Mutating a nanobody against a Bacillota DNA-packaging protein

The target was a DNA-packaging protein from Bacillota, or possibly one domain of it: MGELITLEDAKSYLRDTPPEDDKFIKDLLIKAARSFCETKLKRPLLAEKMTDETRWDIPEEVIVAMYMLIAHWYENRGVLGRVEGEIAFSVNALIGPYKFHSFGGS

The starting nanobody, numbered sequentially rather than by an antibody scheme, was: EVQLVESGGGLVQPGGSLRLSCAASGGTSSLYDMGWFRQAPGKEREFVAAIIWYIGATAYADSVKGRFTISADNSKNTAYLQMNSLKPEDTAVYYCAKMTSSGFTDWGQGTLVTVSS

Predicted structure:
Amino acid sequence: MGELITLEDAKSYLRDTPPEDDKFIKDLLIKAARSFCETKLKRPLLAEKMTDETRWDIPEEVIVAMYMLIAHWYENRGVLGRVEGEIAFSVNALIGPYKFHSFGGS
Amino acid sequence: EVQLVESGGGLVQPGGSLRLSCAASGGTSSLYDMGWFRQAPGKEREFVAAIIWYIGATAYADSVKGRFTISADNSKNTAYLQMNSLKPEDTAVYYCAKMTSSGFTDWGQGTLVTVSS
């Protein structure tokens, strides 16, 4: 039980998805949305992957961004993994304030 | 030409309450999935709350949890933000927008909320 968004929740959000898409949603889109947000935030989004040093309370805005990304890539499969154009402003508004900043590093 | 229109803003004392509305204007528009944002002078627009109708889920920024409640009346194409226990820090122009697979879209013009003694 690692993902913040279940297949059932994703299918409810997307609406009217055929069962043939279940593997795509579960095995790819949900994971891709999480991975994108983890990379952008530089913070873990799977509780079992958090250490004492990296533990944090995940803001609900991150979950909203993940639903938005799942829907974006479901409707635009050729751009999977990319956040470009108009959607980028919304994703950045949701998750940008929570980005981890490394002090002193280069 | 559909637009979202916010209303219900005004001047209120700290600890007071207001209810904001977000309604489609000039047409029939679904507000099932939508969010509220706010912008104080000199600050960036920030997330306040969202309702994801088809999941039955809501999301709130930490700064408003327990004080604000988002809801919707789909028969009126209207979403609401009930704001209780208001603080001076809540002073802002409040905007609503549709939540879509292309981002938050169809932003309203905003309604001003001022929380002051």

Nothing was measured in a lab, so every structure and outcome here is a computed prediction.

1. As a variant of the starting design, Ala50Val+Phe104Tyr was predicted to be a far weaker binder. In CDR2, Val50 reached target Val64, where alanine had made no steady contact. In CDR3, Tyr104 kept phenylalanine's contacts with target Met68, Ser90 and Leu94. Elsewhere, binder Tyr54 lost its hydrogen bond to target Arg15, and binder Asp62 came near the like-charged target Glu61. The added hydroxyl may have suited that mostly greasy patch poorly, but either mutation could have been responsible.

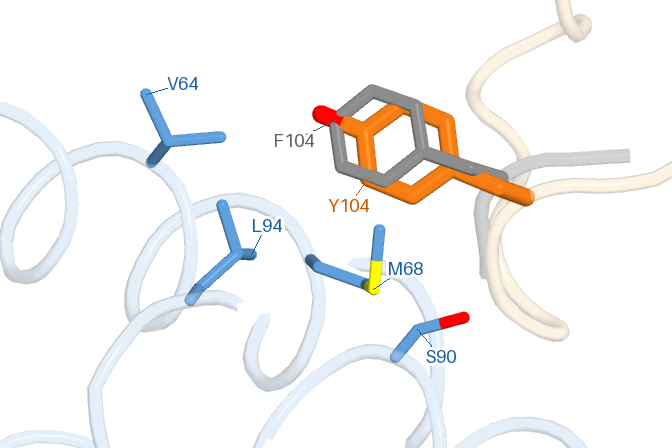
Phe104Tyr is shown with the old side chain in gray, the new one in orange, and target Val64, Met68, Ser90 and Leu94 in blue. Only one of the repeated predictions is pictured each time, with dashes for its possible hydrogen bonds; the text counts only contacts that most of the models share.

2. The Asp33Ser+Thr100Leu variant, modelled with the target, seemed a much weaker binder. Asp33 in CDR1 had only grazed target Tyr13, as Thr100 in CDR3 had grazed target Met68. The variant could not be placed reliably, and those faint contacts did not explain the loss.

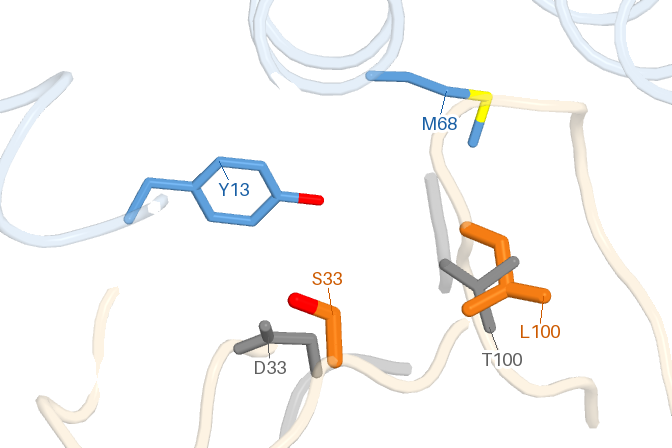
Thr100Leu and Asp33Ser are overlaid on the earlier pose beside target Tyr13 and Met68.

3. The model estimated that Asp33Ile+Tyr54Trp sharply diminished binding. Tyr54 in CDR2 had rested against target Arg15 and hydrogen-bonded to it. Tryptophan brought a larger ring without the hydroxyl, while isoleucine removed a charge near target Tyr13. With no dependable structure, the cause stayed open.

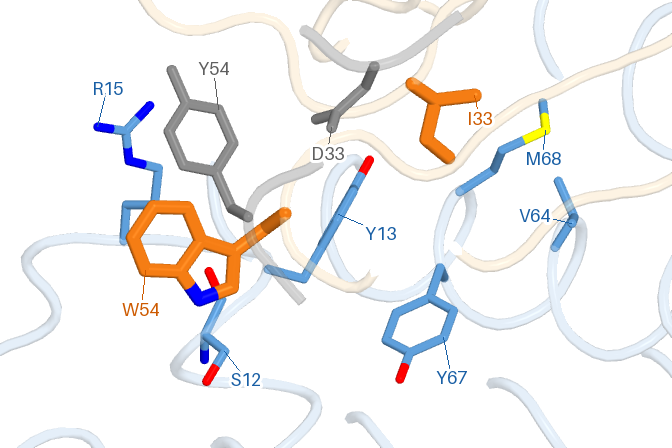
Tyr54Trp and Asp33Ile appear with target Tyr13, Arg15 and neighboring residues.

4. As a variant of the running best, Ile52Leu+Tyr54Arg was predicted to bind about equally well. In CDR2, Leu52 lay against target Tyr13 and Tyr67, as isoleucine had. Arg54 still touched target Arg15 but hydrogen-bonded to target Tyr13 instead, which may have been a roughly even trade. The starting design remained the running best.

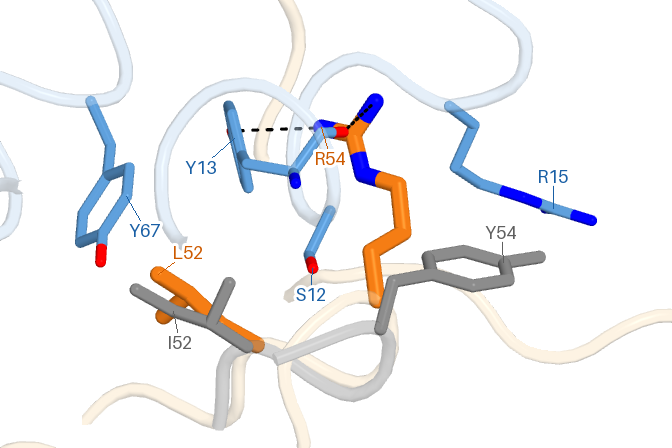
Tyr54Arg and Ile52Leu are drawn with target Ser12, Tyr13, Arg15 and Tyr67.

5. Modelled in complex with the target, Asp33Tyr+Ser102Gly looked far weaker. Ser102 in CDR3 had formed a backbone-to-backbone hydrogen bond with target Ile87. Glycine can make that bond too, but it may have loosened the loop, or the bulky binder Tyr33 may have crowded target Tyr13. No trustworthy pose emerged to support either idea.

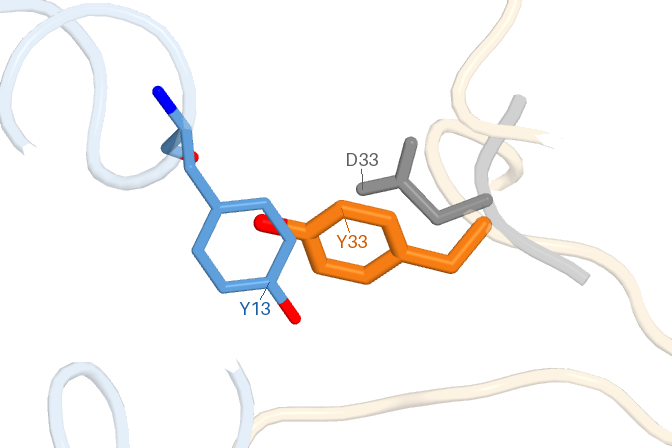
Asp33Tyr is superimposed on the earlier pose next to target Tyr13.

6. By the model's estimate, Tyr54Pro+Phe104Ile greatly reduced binding. Pro54 touched target Ser12 and gave up target Arg15. Ile104 kept the backbone hydrogen bond to target Ser90 but no longer reached target Met68 or Leu94. Binder Ile55 and Met99 also came away from target Tyr13, suggesting poorer packing across both loops.

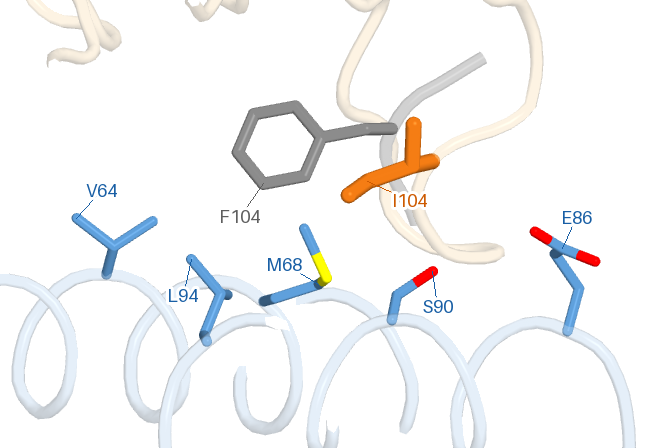
Phe104Ile is shown among target Val64, Met68, Glu86, Ser90 and Leu94.

7. Relative to the running best, Ile55Phe+Ser101Asn was a weaker binder in the prediction. Phe55 in CDR2 held on to target Tyr13 and Tyr67 but lost target Ser12. Asn101 in CDR3 kept the backbone hydrogen bond to target His72 but lacked serine's bond to target Glu75. Binder Tyr54 also lost its bond to target Arg15, and new packing there by binder Tyr32 apparently did not compensate.

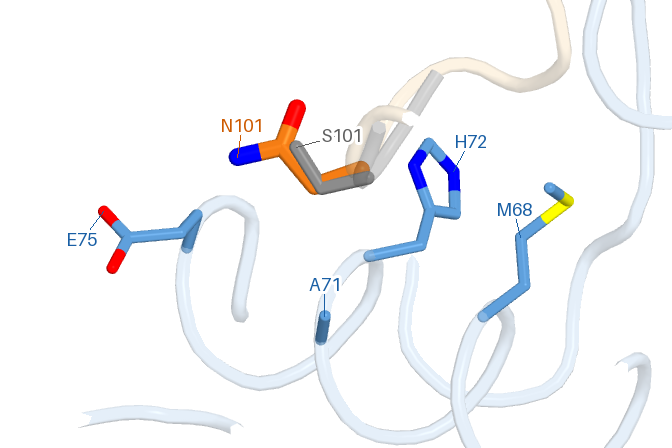
Ser101Asn appears beside target Met68, Ala71, His72 and Glu75.

8. The Tyr54Phe+Phe104Tyr variant seemed, when modelled, a far weaker binder. It removed a hydroxyl beside target Arg15 and added one near target Met68 and Leu94. A lost hydrogen bond and a buried polar group would both be plausible costs, but the complex was too uncertain to show either.

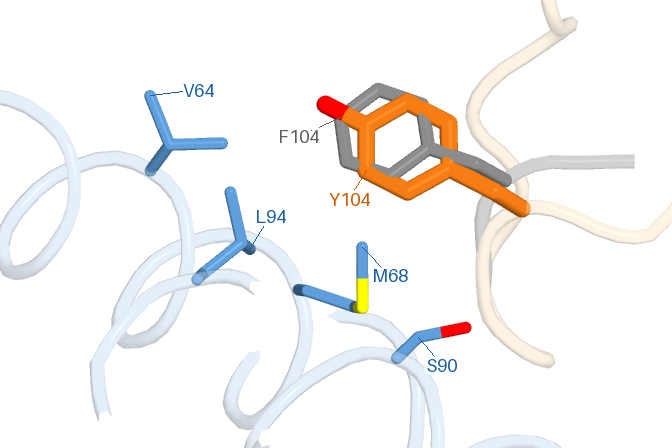
Phe104Tyr is drawn with target Val64, Met68, Ser90 and Leu94.

9. The model estimated that Ile52Leu+Ser102Met boosted binding. Leu52 kept its contact with target Tyr67 but left target Tyr13. Met102 exchanged serine's backbone bond to target Ile87 for packing against target His72, a ring that a long, flexible side chain can cover well. Leu52 had already appeared in the neutral variant 4, which hinted at a gain from methionine, though neither mutation was tested alone. Both were carried forward as the new running best.

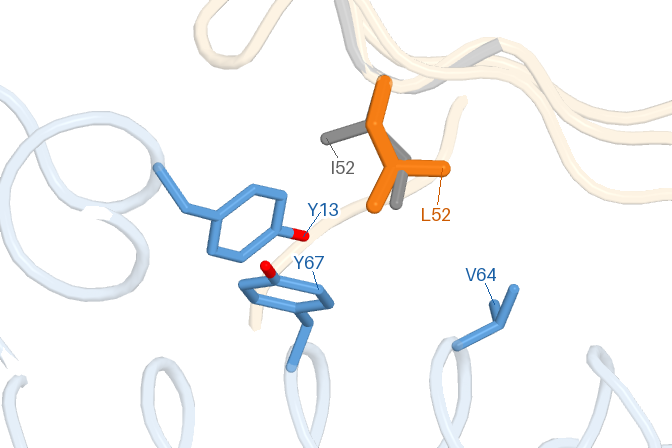
Ile52Leu is shown with target Tyr13, Val64 and Tyr67.

10. As a variant of this running best, Ile55His+Ala59Asn was predicted to bind more weakly. Ile55 had nestled among target Asp9, Ser12, Tyr13 and Tyr67. Histidine hydrogen-bonded to target Tyr67 but let go of target Ser12 and Tyr13. Asn59 in CDR2 kept alanine's contact with target Glu60, added a hydrogen bond to it and reached target Val64. The new polar bonds perhaps failed to repay the lost packing.

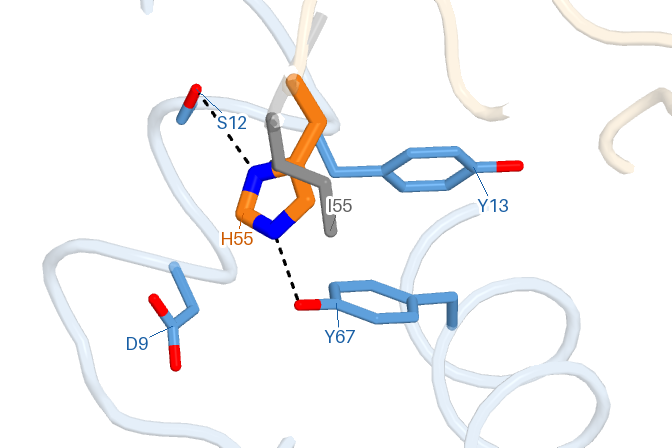
Ile55His appears among target Asp9, Ser12, Tyr13 and Tyr67.

11. In the modelled complex, Tyr54Arg+Ser101Arg appeared to be a weaker binder. Arg54 bonded to the backbone of target Tyr13 instead of to target Arg15, whose positive charge now lay close to its own. Arg101 touched target Glu75 but lost serine's hydrogen bond and formed no salt bridge. Since Arg54 had been tolerated in variant 4, position 101 was the likelier cause.

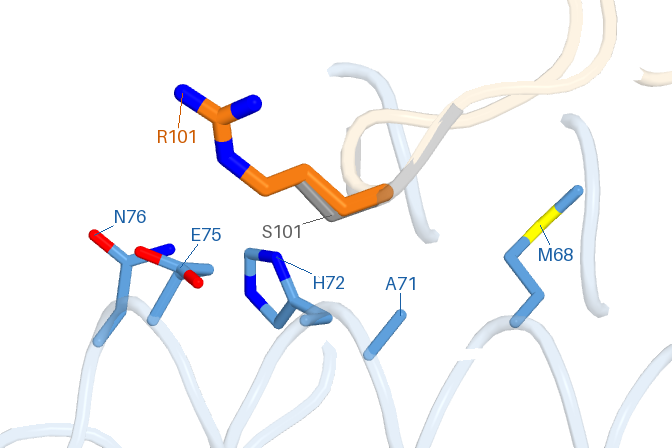
Ser101Arg is drawn beside target Met68, Ala71, His72, Glu75 and Asn76.

12. The calculation indicated that Tyr54Ser+Gly103Leu cut binding severely. Gly103 in CDR3 had lightly brushed target Met68, Ile87 and Ser90, possibly leaving no room for leucine. Ser54 was probably too short to replace tyrosine against target Arg15. Both remained guesses, since the model found no convincing arrangement.

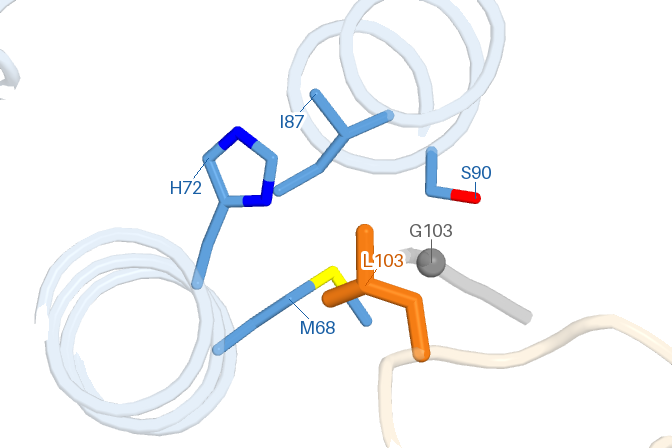
Gly103Leu is overlaid on the earlier pose with target Met68, His72, Ile87 and Ser90.

13. Compared with the running best, Tyr54Lys+Phe104His was predicted to be a much weaker binder. Lysine put a positive charge where tyrosine had bonded to target Arg15. Histidine put a smaller, polar ring where phenylalanine had covered target Met68 and Leu94. Either could have hurt, but the new contacts could not be read reliably.

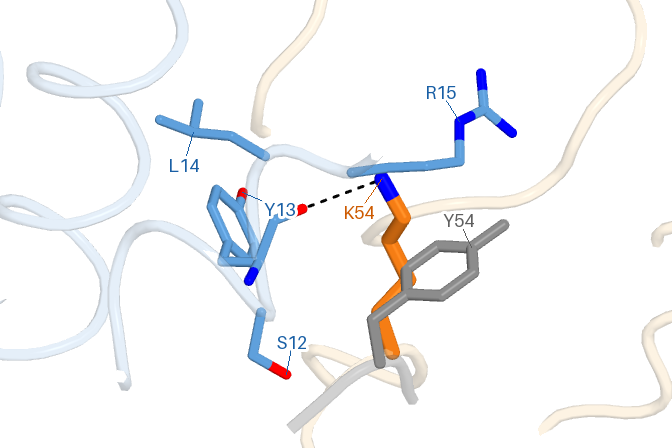
Tyr54Lys is shown near target Ser12, Tyr13, Leu14 and Arg15.

14. The modelled Ser101Asp+Phe104His variant seemed to bind far more weakly. Aspartate placed a negative charge where serine had bonded to the acidic target Glu75, and histidine again replaced the hydrophobic ring facing target Met68 and Leu94. Repulsion and poorer burial were reasonable suspects, although no credible pose resulted.

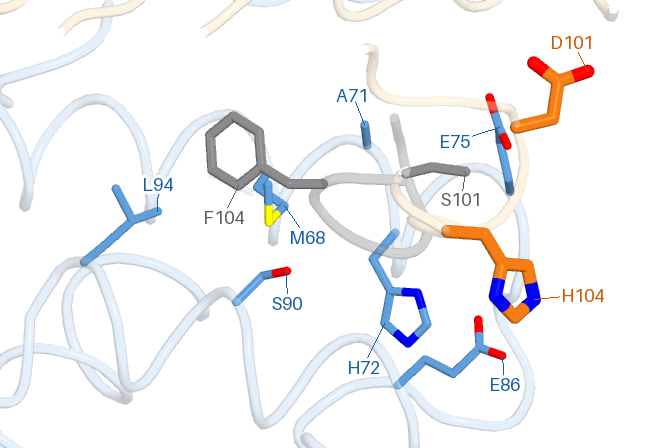
Ser101Asp and Phe104His are superimposed on the earlier pose near target Met68, His72, Glu75, Ser90 and Leu94.

15. The model estimated that Ile55Val+Ala57Arg strengthened binding. The smaller Val55 dropped target Asp9 but retained target Ser12, Tyr13 and Tyr67. Ala57 in CDR2 had lacked a steady partner, whereas arginine formed a salt bridge with target Glu60 and leaned on target Ile63. The binder's framework residues Tyr60 and Lys65 lost their bonds to that glutamate. Meanwhile, binder Phe37 reached target Phe89, and binder Leu52 gained target Tyr13 and Val64. The benefit could have come from the new charge pair, the wider packing or both. This variant became the running best.

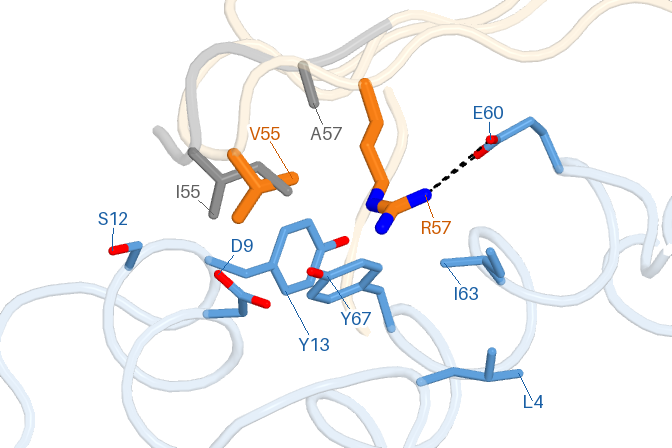
Ile55Val and Ala57Arg appear with target Ser12, Tyr13, Glu60, Ile63 and Tyr67.

16. Made from that running best, Asp33Asn+Tyr54Arg was predicted to be about as effective a binder. Asn33 settled more fully against target Tyr13 than aspartate had. Arg54 stayed against target Arg15, but with like charges close together and no hydrogen bond. A gain and a cost may have cancelled, and the pair was not kept.

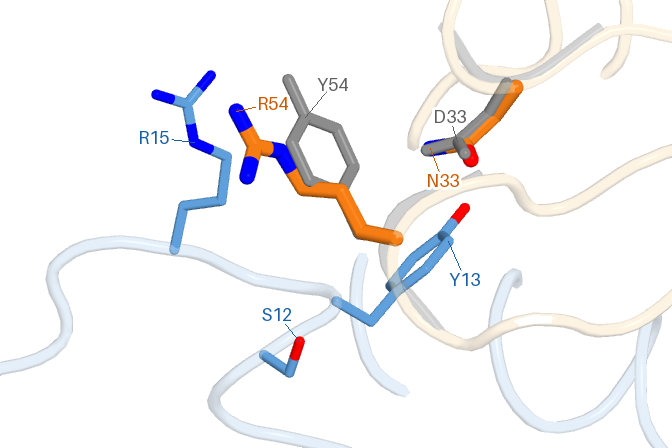
Tyr54Arg and Asp33Asn are drawn with target Ser12, Tyr13 and Arg15.

17. The Asp33Asn+Ser101Ala variant, modelled with the target, seemed little different as a binder. Asn33 only skimmed target Tyr13. Ala101 lost the hydrogen bond to target Glu75 but kept the packing and the backbone bond to target His72, so small size may have mattered more there than the hydroxyl. Target Glu60 switched its salt bridge from binder Arg57 back to binder Lys65. The running best stood.

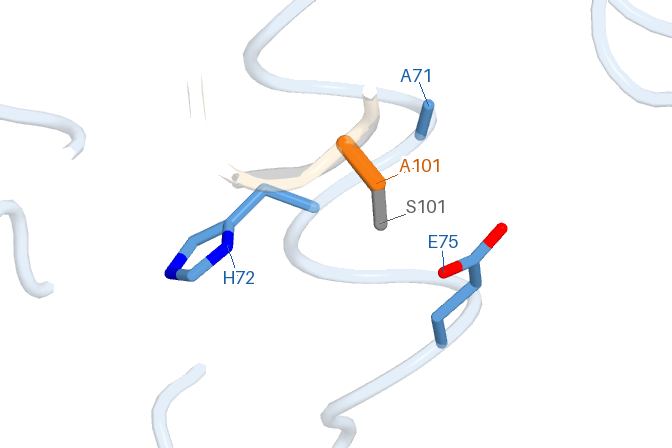
Ser101Ala is shown beside target Ala71, His72 and Glu75.

18. By the model's estimate, Leu52Glu+Val55Leu greatly diminished binding. Glu52 kept target Tyr13 but lost target Val64 and Tyr67, while Leu55 touched only target Ser12. Binder Tyr54 also lost its bond to target Arg15. A carboxylate on this hydrophobic surface was a likely penalty, though leucine's different branching could also have contributed.

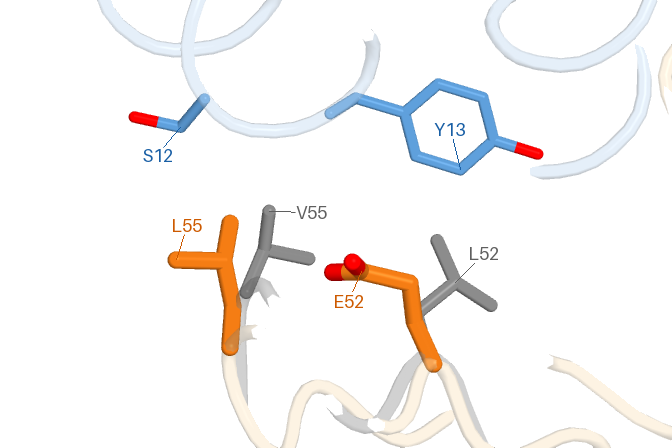
Val55Leu and Leu52Glu appear with target Ser12 and Tyr13, with the old binder overlaid on the new pose.

19. As a variant of the running best, Asp33Asn+Met99Ile was predicted to bind about equally well. Met99 in CDR3 had pressed against target Tyr13, Val64 and Met68, whereas isoleucine only grazed target Tyr13 and Met68. Binder Asn33 stayed marginal. The contacts did not explain why the thinner packing cost so little, and neither mutation was kept.

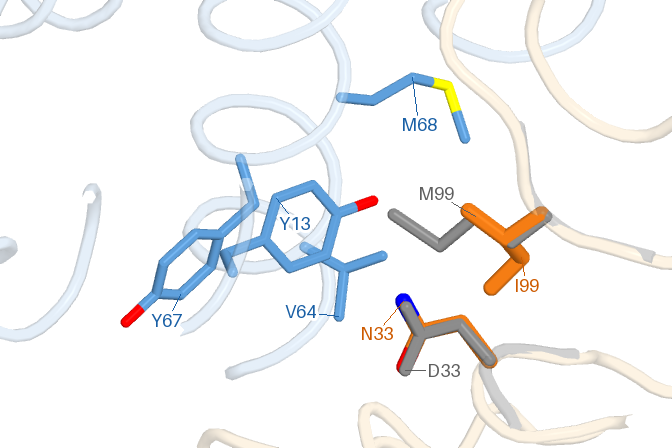
Met99Ile and Asp33Asn are drawn with target Tyr13, Val64, Tyr67 and Met68.

The best design overall was variant 15, which carried Ile52Leu+Ile55Val+Ala57Arg+Ser102Met. Its interface was modelled with confidence, and it was predicted to bind better than the starting nanobody.

Its sequence was: EVQLVESGGGLVQPGGSLRLSCAASGGTSSLYDMGWFRQAPGKEREFVAAILWYVGRTAYADSVKGRFTISADNSKNTAYLQMNSLKPEDTAVYYCAKMTSMGFTDWGQGTLVTVSS

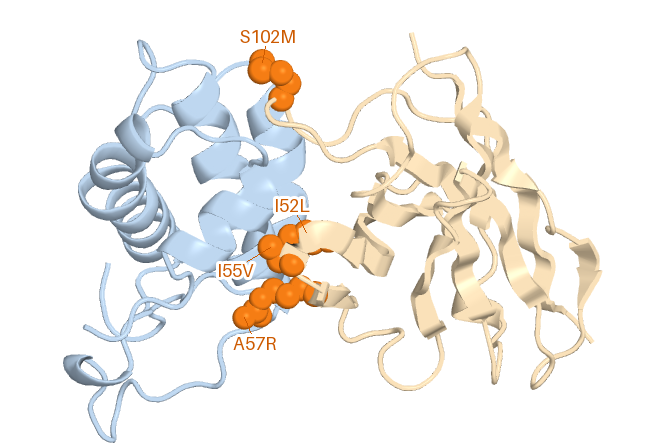
The whole final complex is shown with the target in pale blue, the binder in pale orange and the side chains that differ from the start as orange spheres.

Because every variant changed two residues, the preferences at single positions are inferences. In CDR2, the predictions favored aliphatic side chains against target Tyr13 and Tyr67: leucine or isoleucine at 52, and valine or isoleucine at 55. Flanking these, the best design had Tyr54 bonded to target Arg15 and Arg57 paired with target Glu60. Arginine was the only replacement tried at 54 that was ever tolerated.

In CDR3, the predictions favored Phe104 against target Met68, Ser90 and Leu94, since every variant that replaced it fared far worse. They also favored a small serine or alanine at 101, with its backbone bonded to target His72, and the best design laid Met102 against the same histidine. Binder position 99 accepted methionine or isoleucine. The framework added aromatic packing, with Phe37 and Trp107 on target Phe89, and Phe47 on target Glu61 and Leu94.

On these predictions, the binder substitutions to avoid were glutamate at 52; phenylalanine, histidine or leucine at 55; larger polar or charged residues at 101; and tyrosine, isoleucine or histidine at 104. Light contact did not make a position safe to change. Asp33 tolerated only the similar asparagine among the residues tried, and variants that enlarged binder Ala50, Thr100 or Gly103 were all predicted to bind far more weakly.